Designing a nanobody against a DUF4760 domain-containing protein

The target is a DUF4760 domain-containing protein from Algibacter.

Target sequence: MGTYWLITAIILGAIFTYLNNQKKFVDSFYKNLTDEQLYKETIIILNKILALHDKNSDFIYSGLEDYDDLKQTISVYKESLIKYNFETILKLRSDFAPTGLFQELSIQNEWTEAYTELVDKFNIIYNTIEERLKNYS

Starting nanobody and first template, numbered sequentially along the chain: QVQLVETGGGLVQPGGSLKLSCAASGSSVSDYATGWYRQAPGKQRELVATMLSSGTAISEDSVKGRFTISRDNAKNTVYLQMNSLKPEDTAVYYCNALITTPRLTFYWGQGTQVTVSS

Structure prediction before any mutation:
């Protein structure tokens, strides 16, 4: 009994160290991207979100009426991101926040696992862009 | 607030052409995205084309090559040129405006009927 719990604790400790090192590597990778690459990565996230939906998807609590509203909205977001518009980055932070557009869509359309990956990536991108803007002033 | 009025609908033969207009007031059409949706009887409305604030035009796959959205900033008007019309294009056509910041807001016109007789 004691040996079993000691081995379990060692395995859990090794898993935690591995996951923490992977997070540090991912964070460093994004911090080395150019502004152009960070905004392009954000566009890739939006394309993945759009691809998770179709005409039969549920939009009832999203503030959008249907899939075509989502398509038009994503098109507008992408245009502004091509121009490095930080106001759209701020809007996207709200969309990824609790009860935001993308969290509601993920719950309603059963892609909450993918949502977790996308929001984590977006948060790193957001923090990197925000820090750079502070340093430019 | 944005107000939108569509004109130019009517009856047209298959293979014909029609040009819809969407006159905007209360704002400049170059400050936001505009677009055209359509709704056939008993169907969900669908996006047809988008004019981005930059002037970039996007036609949806269902009408690509046949329908072209354009904008005249001096007249504060957005257009939909519809060519090679088919009976399945019969619908009420709605102009919209989309403002995404600070809050996502859609504005709609009253619609204009397009009928393509077989």
């Amino acid at each position: 009994m004691g040996t079993y719990w000691l081995i379990t604790a060692i395995i859990l400790g090794a898993i935690f160290t591995y996951l923490n090192n992977q997070k540090k590597f991912v964070d460093s990778f994004y911090k080395n991207l150019t502004d152009e690459q960070l905004y392009k990565e954000t566009i890739i996230i939006l394309n993945k979100i759009l691809a998770l939906h179709d005409k039969n998807s549920d939009f009832i609590y999203s503030g959008l009426e249907d899939y075509d509203d989502l398509k038009q909205t994503i098109s507008v977001y992408k245009e502004s991101l091509i121009k490095y518009n930080f106001e759209t980055i701020l809007k996207l932070r709200s969309d990824f926040a609790p009860t935001g557009l993308f969290q509601e869509l993920s719950i309603q359309n059963e892609w909450t696992e993918a949502y977790t990956e996308l929001v984590d990536k977006f948060n790193i991108i957001y923090n990197t862009i925000e820090e750079r803007l502070k340093n430019y002033s | 607030q944005v107000q939108l009025v569509e004109t130019g609908g009517g009856l047209v033969q298959p293979g014909g052409s029609l040009k819809l207009s969407c006159a905007a007031s209360g704002s400049s059409v170059s400050d936001y995205a505009t677009g055209w949706y359509r709704q056939a009887p008993g169907k969900q409305r669908e996006l047809v084309a988008t004019m981005l604030s930059s002037g970039t035009a996007i036609s949806e796959d269902s009408v690509k090559g046949r329908f072209t959205i354009s904008r005249d900033n001096a007249k504060n008007t957005v257009y939909l040129q519809m060519n090679s019309l088919k009976p399945e294009d019969t619908a009420v056509y709605y102009c919209n405006a989309l403002i995404t910041t600070p809050r996502l807001t859609f504005y709609w016109g009253q619609g204009t009927q397009v009928t393509v007789s077989s």

All structures and effects described here are computed predictions, and none has been confirmed by experiment.

1. S53→K in CDR2, with N96→R and T100→I in CDR3, is predicted to weaken binding greatly. In the template, binder S53 hydrogen-bonds to target E79 through both backbone and side chain, binder N96 hydrogen-bonds to target Q72, and binder T100 rests against target V76 and Y77. The variant cannot be placed reliably on the target, so its contacts are unknown. Long, charged side chains may not fit where short polar ones make hydrogen bonds, but no single substitution can be blamed.

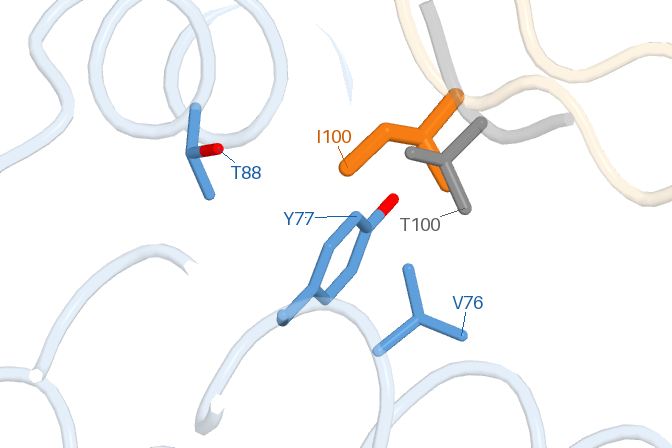
T100→I beside target V76, Y77 and T88, with the old side chain in gray, the new one in orange and target residues in blue. The close-ups each come from a single predicted structure, whose polar contacts are dashed; some don't hold up in repeat predictions, and the text doesn't count them.

2. S28→I in CDR1 and L98→V in CDR3 together sharply weaken predicted binding. Binder S28 has no lasting contact with the target, whereas L98 lies against Q72, T73 and V76 on a target helix. No dependable arrangement emerges for the variant. Valine is shorter than leucine and branches closer to the backbone, so a failure to reach the helix is plausible, although an effect of S28→I cannot be excluded.

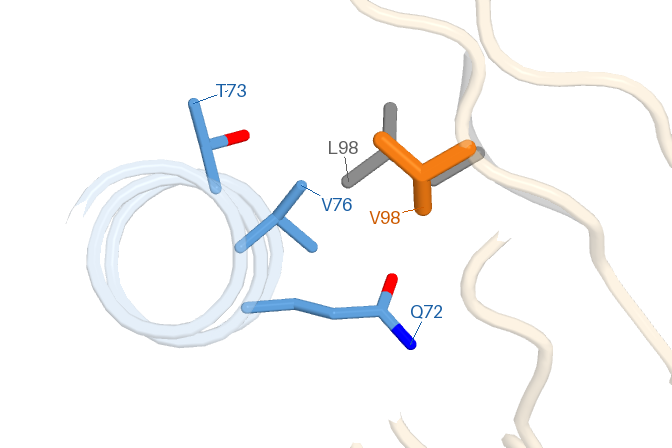
L98→V with target Q72, T73 and V76.

3. T34→S in CDR1, with L104→I and F106→Y in CDR3, is predicted to strengthen binding. Binder residue 34 only grazes target Q72, before and after. Binder I104 keeps the leucine's contact with target T73 and also reaches target L64 and K91. At binder position 106, phenylalanine lies against target L64 and D69; tyrosine gives up L64 but adds hydrogen bonds to the D69 backbone and to T73. Both the wider packing and the new hydroxyl may contribute. This variant becomes the template.

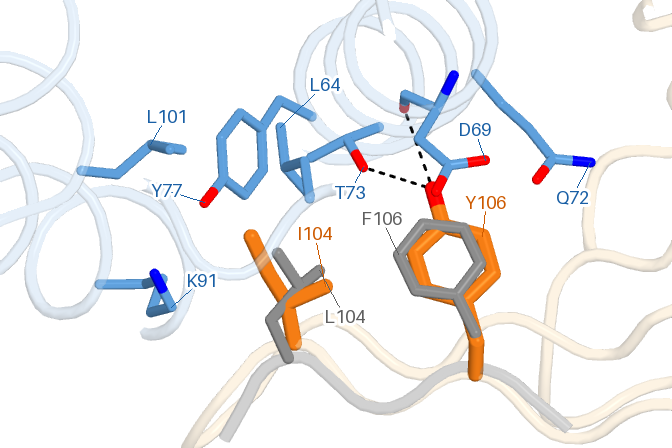
F106→Y and L104→I among target residues including L64, D69, T73 and K91.

4. Pairing T101→G with Y106→F, both in CDR3, brings a large drop in predicted binding. In the template, binder T101 touches target K91 and binder Y106 hydrogen-bonds to target D69 and T73. The variant's position on the target is uncertain. Phenylalanine lacks the hydroxyl for those bonds, and glycine may loosen the loop. Because the starting design forms a defined interface with F106, the missing hydroxyl is probably only part of the explanation.

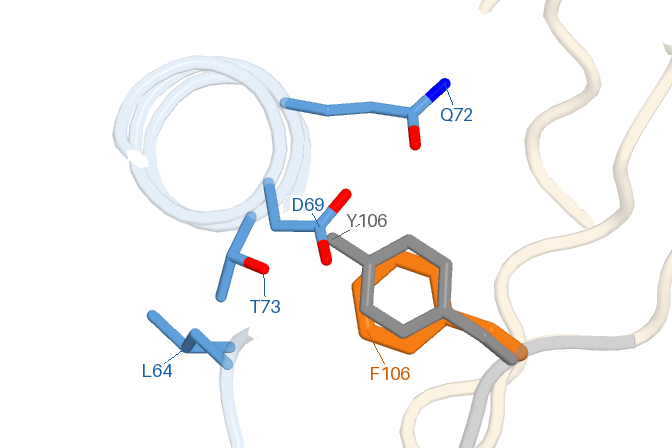
Y106→F with target L64, D69, Q72 and T73.

5. T50→E and S54→P, both in CDR2, are predicted to weaken binding severely. Binder T50 lightly brushes target Q72, while binder S54 hydrogen-bonds to target E79 through backbone and side chain. The variant yields no trustworthy complex. Proline has neither a backbone NH nor a hydroxyl to offer E79, and glutamate brings negative charge toward an already acidic surface, so either could be responsible.

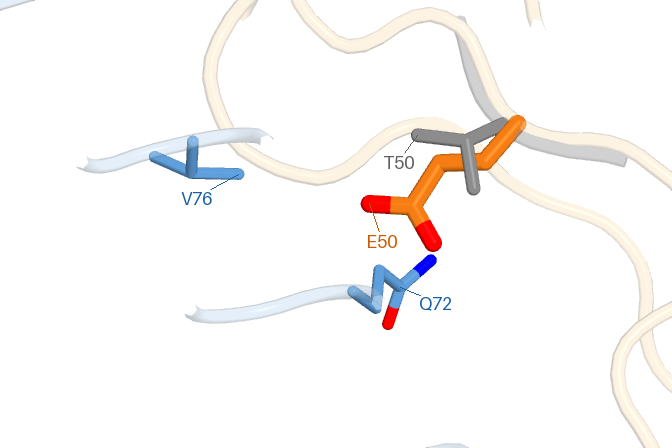
T50→E laid onto the template's pose, with target Q72 and V76.

6. With S54→Q in CDR2 and R103→S in CDR3, predicted binding strengthens. Binder Q54 loses the serine's side-chain hydrogen bond to target E79 but keeps the backbone bond, and its longer side chain lies along target E79 and K83. Binder residue 103 remains at the edge of contact with target K91. The gain may come from the added packing or from removing a positive charge near that lysine. Both substitutions enter the template.

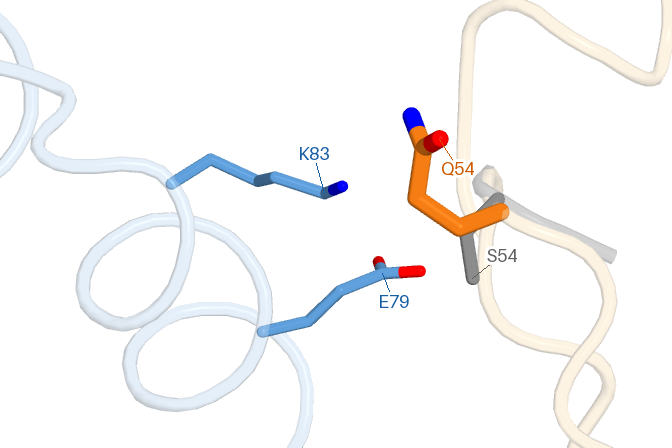
S54→Q with target E79 and K83.

7. The CDR3 substitutions S103→P and Y106→F are predicted to weaken binding by a wide margin. Binder S103 hardly meets target K91, but binder Y106 supplies hydrogen bonds to target D69 and T73. The new contacts cannot be read with confidence. As in variant 4, the hydroxyl disappears alongside a substitution that could reshape the loop, so the two effects cannot be separated.

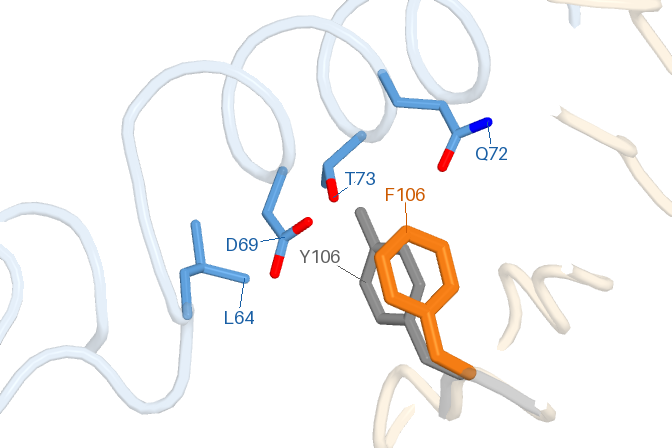
Y106→F laid onto the template's pose, with target L64, D69, Q72 and T73.

8. A33→D in CDR1 plus Y106→E in CDR3 leaves predicted binding much weaker. Binder A33 sits at the fringe of target V76, and binder Y106 lies against target D69. The variant has no reliable placement, but chemistry suggests two problems: aspartate puts a charge near a hydrophobic valine, and glutamate is likely to be repelled by D69.

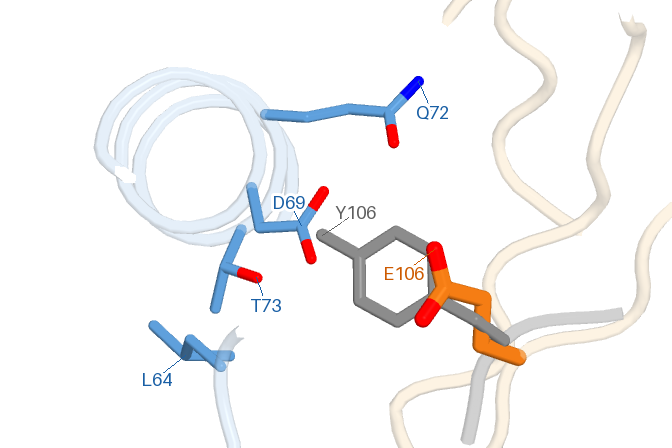
Y106→E superimposed on the template's pose, with target L64, D69, Q72 and T73.

9. T100→M and P102→E, both in CDR3, are predicted to weaken binding greatly. Binder T100 nestles against target V76 and Y77, while binder P102 only skims target K91. How the variant would sit is unresolved. Methionine may be too long for the threonine's site, and replacing proline may relax a useful loop shape. Variant 1 also enlarges residue 100, but neither case isolates that change.

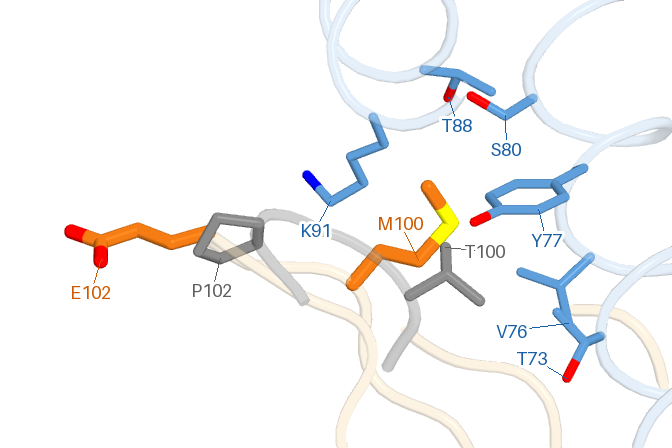
T100→M and P102→E among target residues including V76, Y77, T88 and K91.

10. G55→Y alone, in CDR2, causes a steep fall in predicted binding. Binder G55 makes only marginal contact with target E79, and the variant gives no convincing complex, so contacts do not explain the result. Glycine may permit a backbone turn that tyrosine disfavors, helping binder residues 53 and 54 face E79.

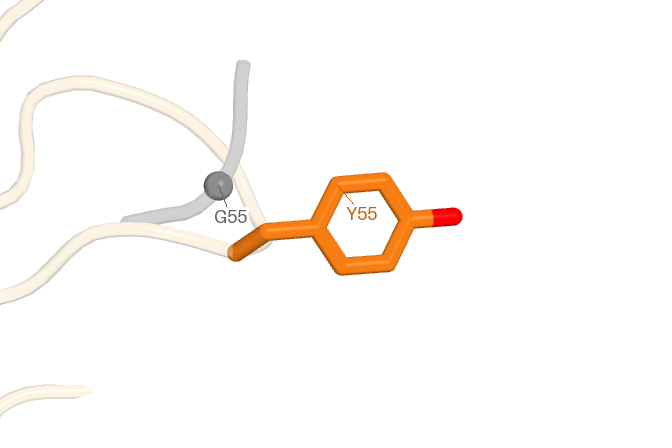
G55→Y laid onto the template's pose, with no target residue close enough to be drawn.

11. S34→L and G35→Q, neighbors in CDR1, are predicted to weaken binding drastically. Both template residues scarcely reach target Q72, and the variant finds no well-defined position. With so little direct contact to lose, the cause may be bulk: larger side chains could crowd Q72 or disturb the nanobody's own packing.

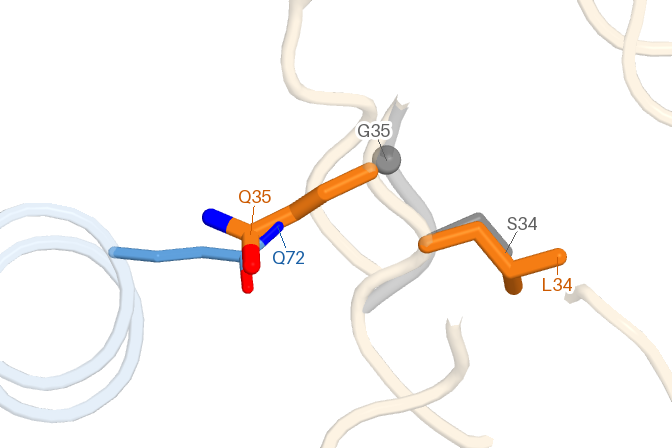
G35→Q and S34→L laid onto the template's pose, with target Q72.

12. Y106→R, in CDR3, is predicted to strengthen binding greatly. Binder R106 retains the tyrosine's packing against target D69 and its hydrogen bonds to the D69 backbone and target T73. It adds a salt bridge to D69 and a hydrogen bond to target Q72. Arginine appears to suit this site because its guanidinium group combines positive charge with hydrogen-bond donors pointing in several directions. The gain belongs to this one substitution, and the variant becomes the template.

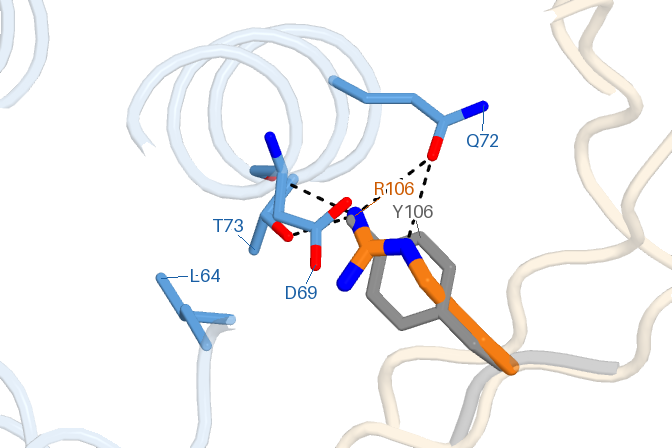
Y106→R with target L64, D69, Q72 and T73.

13. N96→A, in CDR3, makes predicted binding far weaker. Binder N96 hydrogen-bonds to target Q72, whereas alanine keeps no steady hold on the target. Elsewhere, binder T50 gains packing and a hydrogen bond with Q72, binder R45 gains a salt bridge to target E65, and binder E60 loses its packing against target K71. The new contacts do not compensate, which suggests that the asparagine's particular bond helps seat the interface.

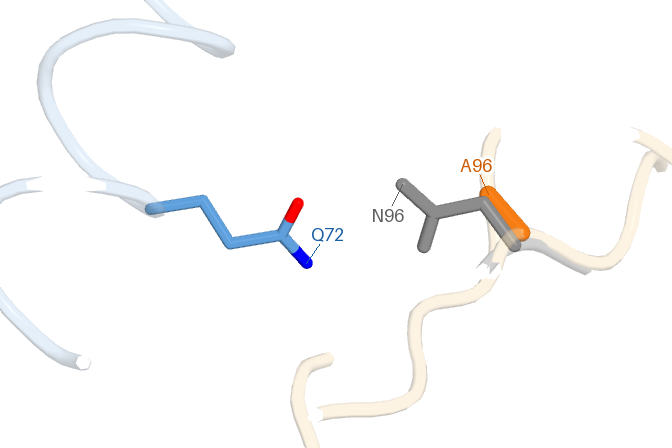
N96→A with target Q72.

14. R106→K is predicted to weaken binding sharply. Binder K106 still lies against target D69 and forms the salt bridge, but the hydrogen bonds to the D69 backbone and to target Q72 and T73 disappear. Binder I104 also loses contact with target L64. Positive charge alone therefore seems insufficient, since lysine's single amino group does not reproduce the guanidinium network.

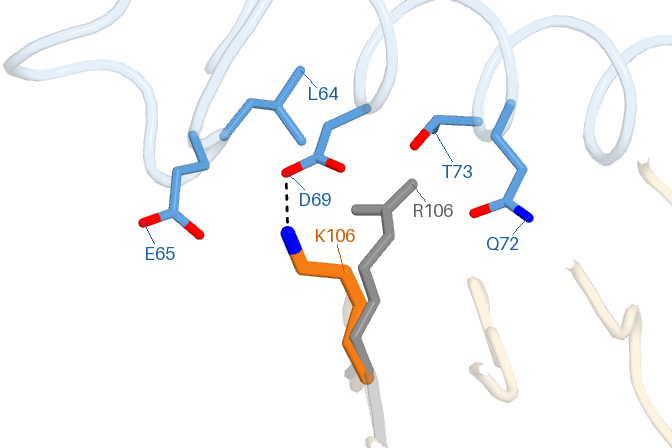
R106→K with target L64, E65, D69, Q72 and T73.

15. With R106→G, predicted binding weakens severely. Glycine removes the whole side chain that links the binder to target D69, Q72 and T73, and the variant has no credible placement. Losing that network is the simplest explanation, though added flexibility in CDR3 may contribute.

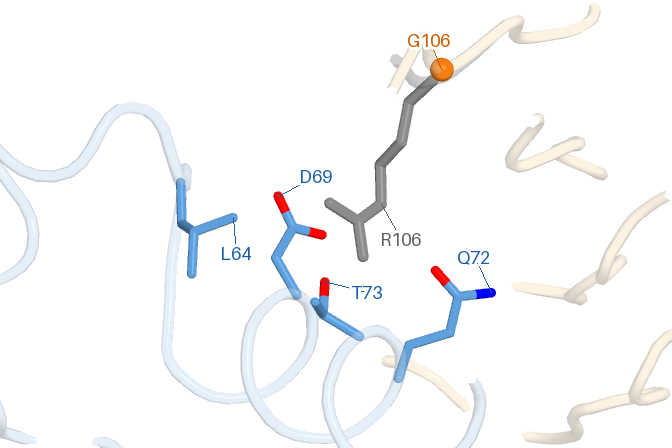
R106→G laid onto the template's pose, with target L64, D69, Q72 and T73.

16. S34→T and R106→F, which restore two starting residues, are predicted to weaken binding greatly. Binder residue 34 still only grazes target Q72. Binder F106 rests against target L64 and D69 without the arginine's salt bridge or hydrogen bonds. Binder T50 gains a hydrogen bond to target Q72 and binder L98 gains contact with target T73, while binder E60 and I104 lose packing against target K71 and K91, respectively. Given variants 14 and 15, losing arginine is the likelier cause. The template stays unchanged.

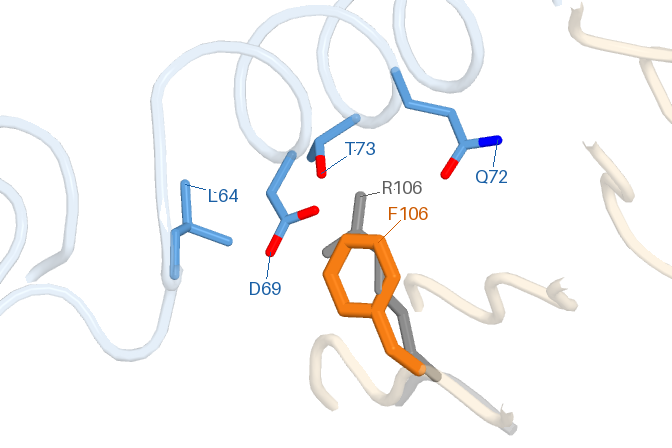
R106→F with target L64, D69, Q72 and T73.

The best design overall is variant 12. It carries T34→S, S54→Q, R103→S, L104→I and F106→R, and is predicted to bind far more strongly than the starting nanobody, with a confidently modelled interface.

Final sequence: QVQLVETGGGLVQPGGSLKLSCAASGSSVSDYASGWYRQAPGKQRELVATMLSQGTAISEDSVKGRFTISRDNAKNTVYLQMNSLKPEDTAVYYCNALITTPSITRYWGQGTQVTVSS

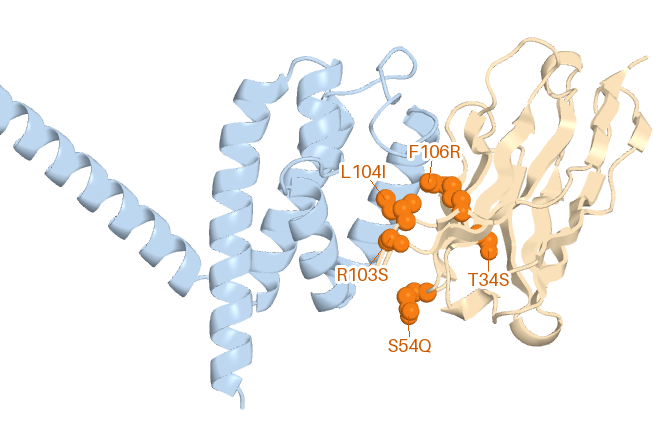
The whole final complex, with the target in pale blue, the binder in pale orange and side chains that differ from the start as orange spheres.

The predictions favor a binder that meets the target's acidic helical face with well-placed hydrogen-bond donors. The clearest preferences are arginine at binder position 106, engaging target D69, Q72 and T73, and asparagine over alanine at 96, facing Q72. Around them, binder L98 and I104 supply aliphatic packing, and the compact T100 and T101 meet target V76, Y77 and E87, although these positions change only in combination with others. In CDR2, binder L52 covers target S75, V76 and E79, while S53 and Q54 offer backbone hydrogen bonds to E79.

The framework contributes too, though no variant tests it. Binder Y37 hydrogen-bonds to target D69 and Q72, and binder L47 lies against target D68 and Q72. Salt bridges join binder R45 to target D66 and D69, and binder E60 to target K71.

The predictions argue against replacing binder R106, even with lysine, trimming N96, or putting a large ring at G55. With less certainty, they also disfavor acidic residues at binder positions 33, 50 and 106, bulk at 34, 35 and 100, a shorter side chain at 98, and glycine or proline substitutions that could reshape the contacting loops.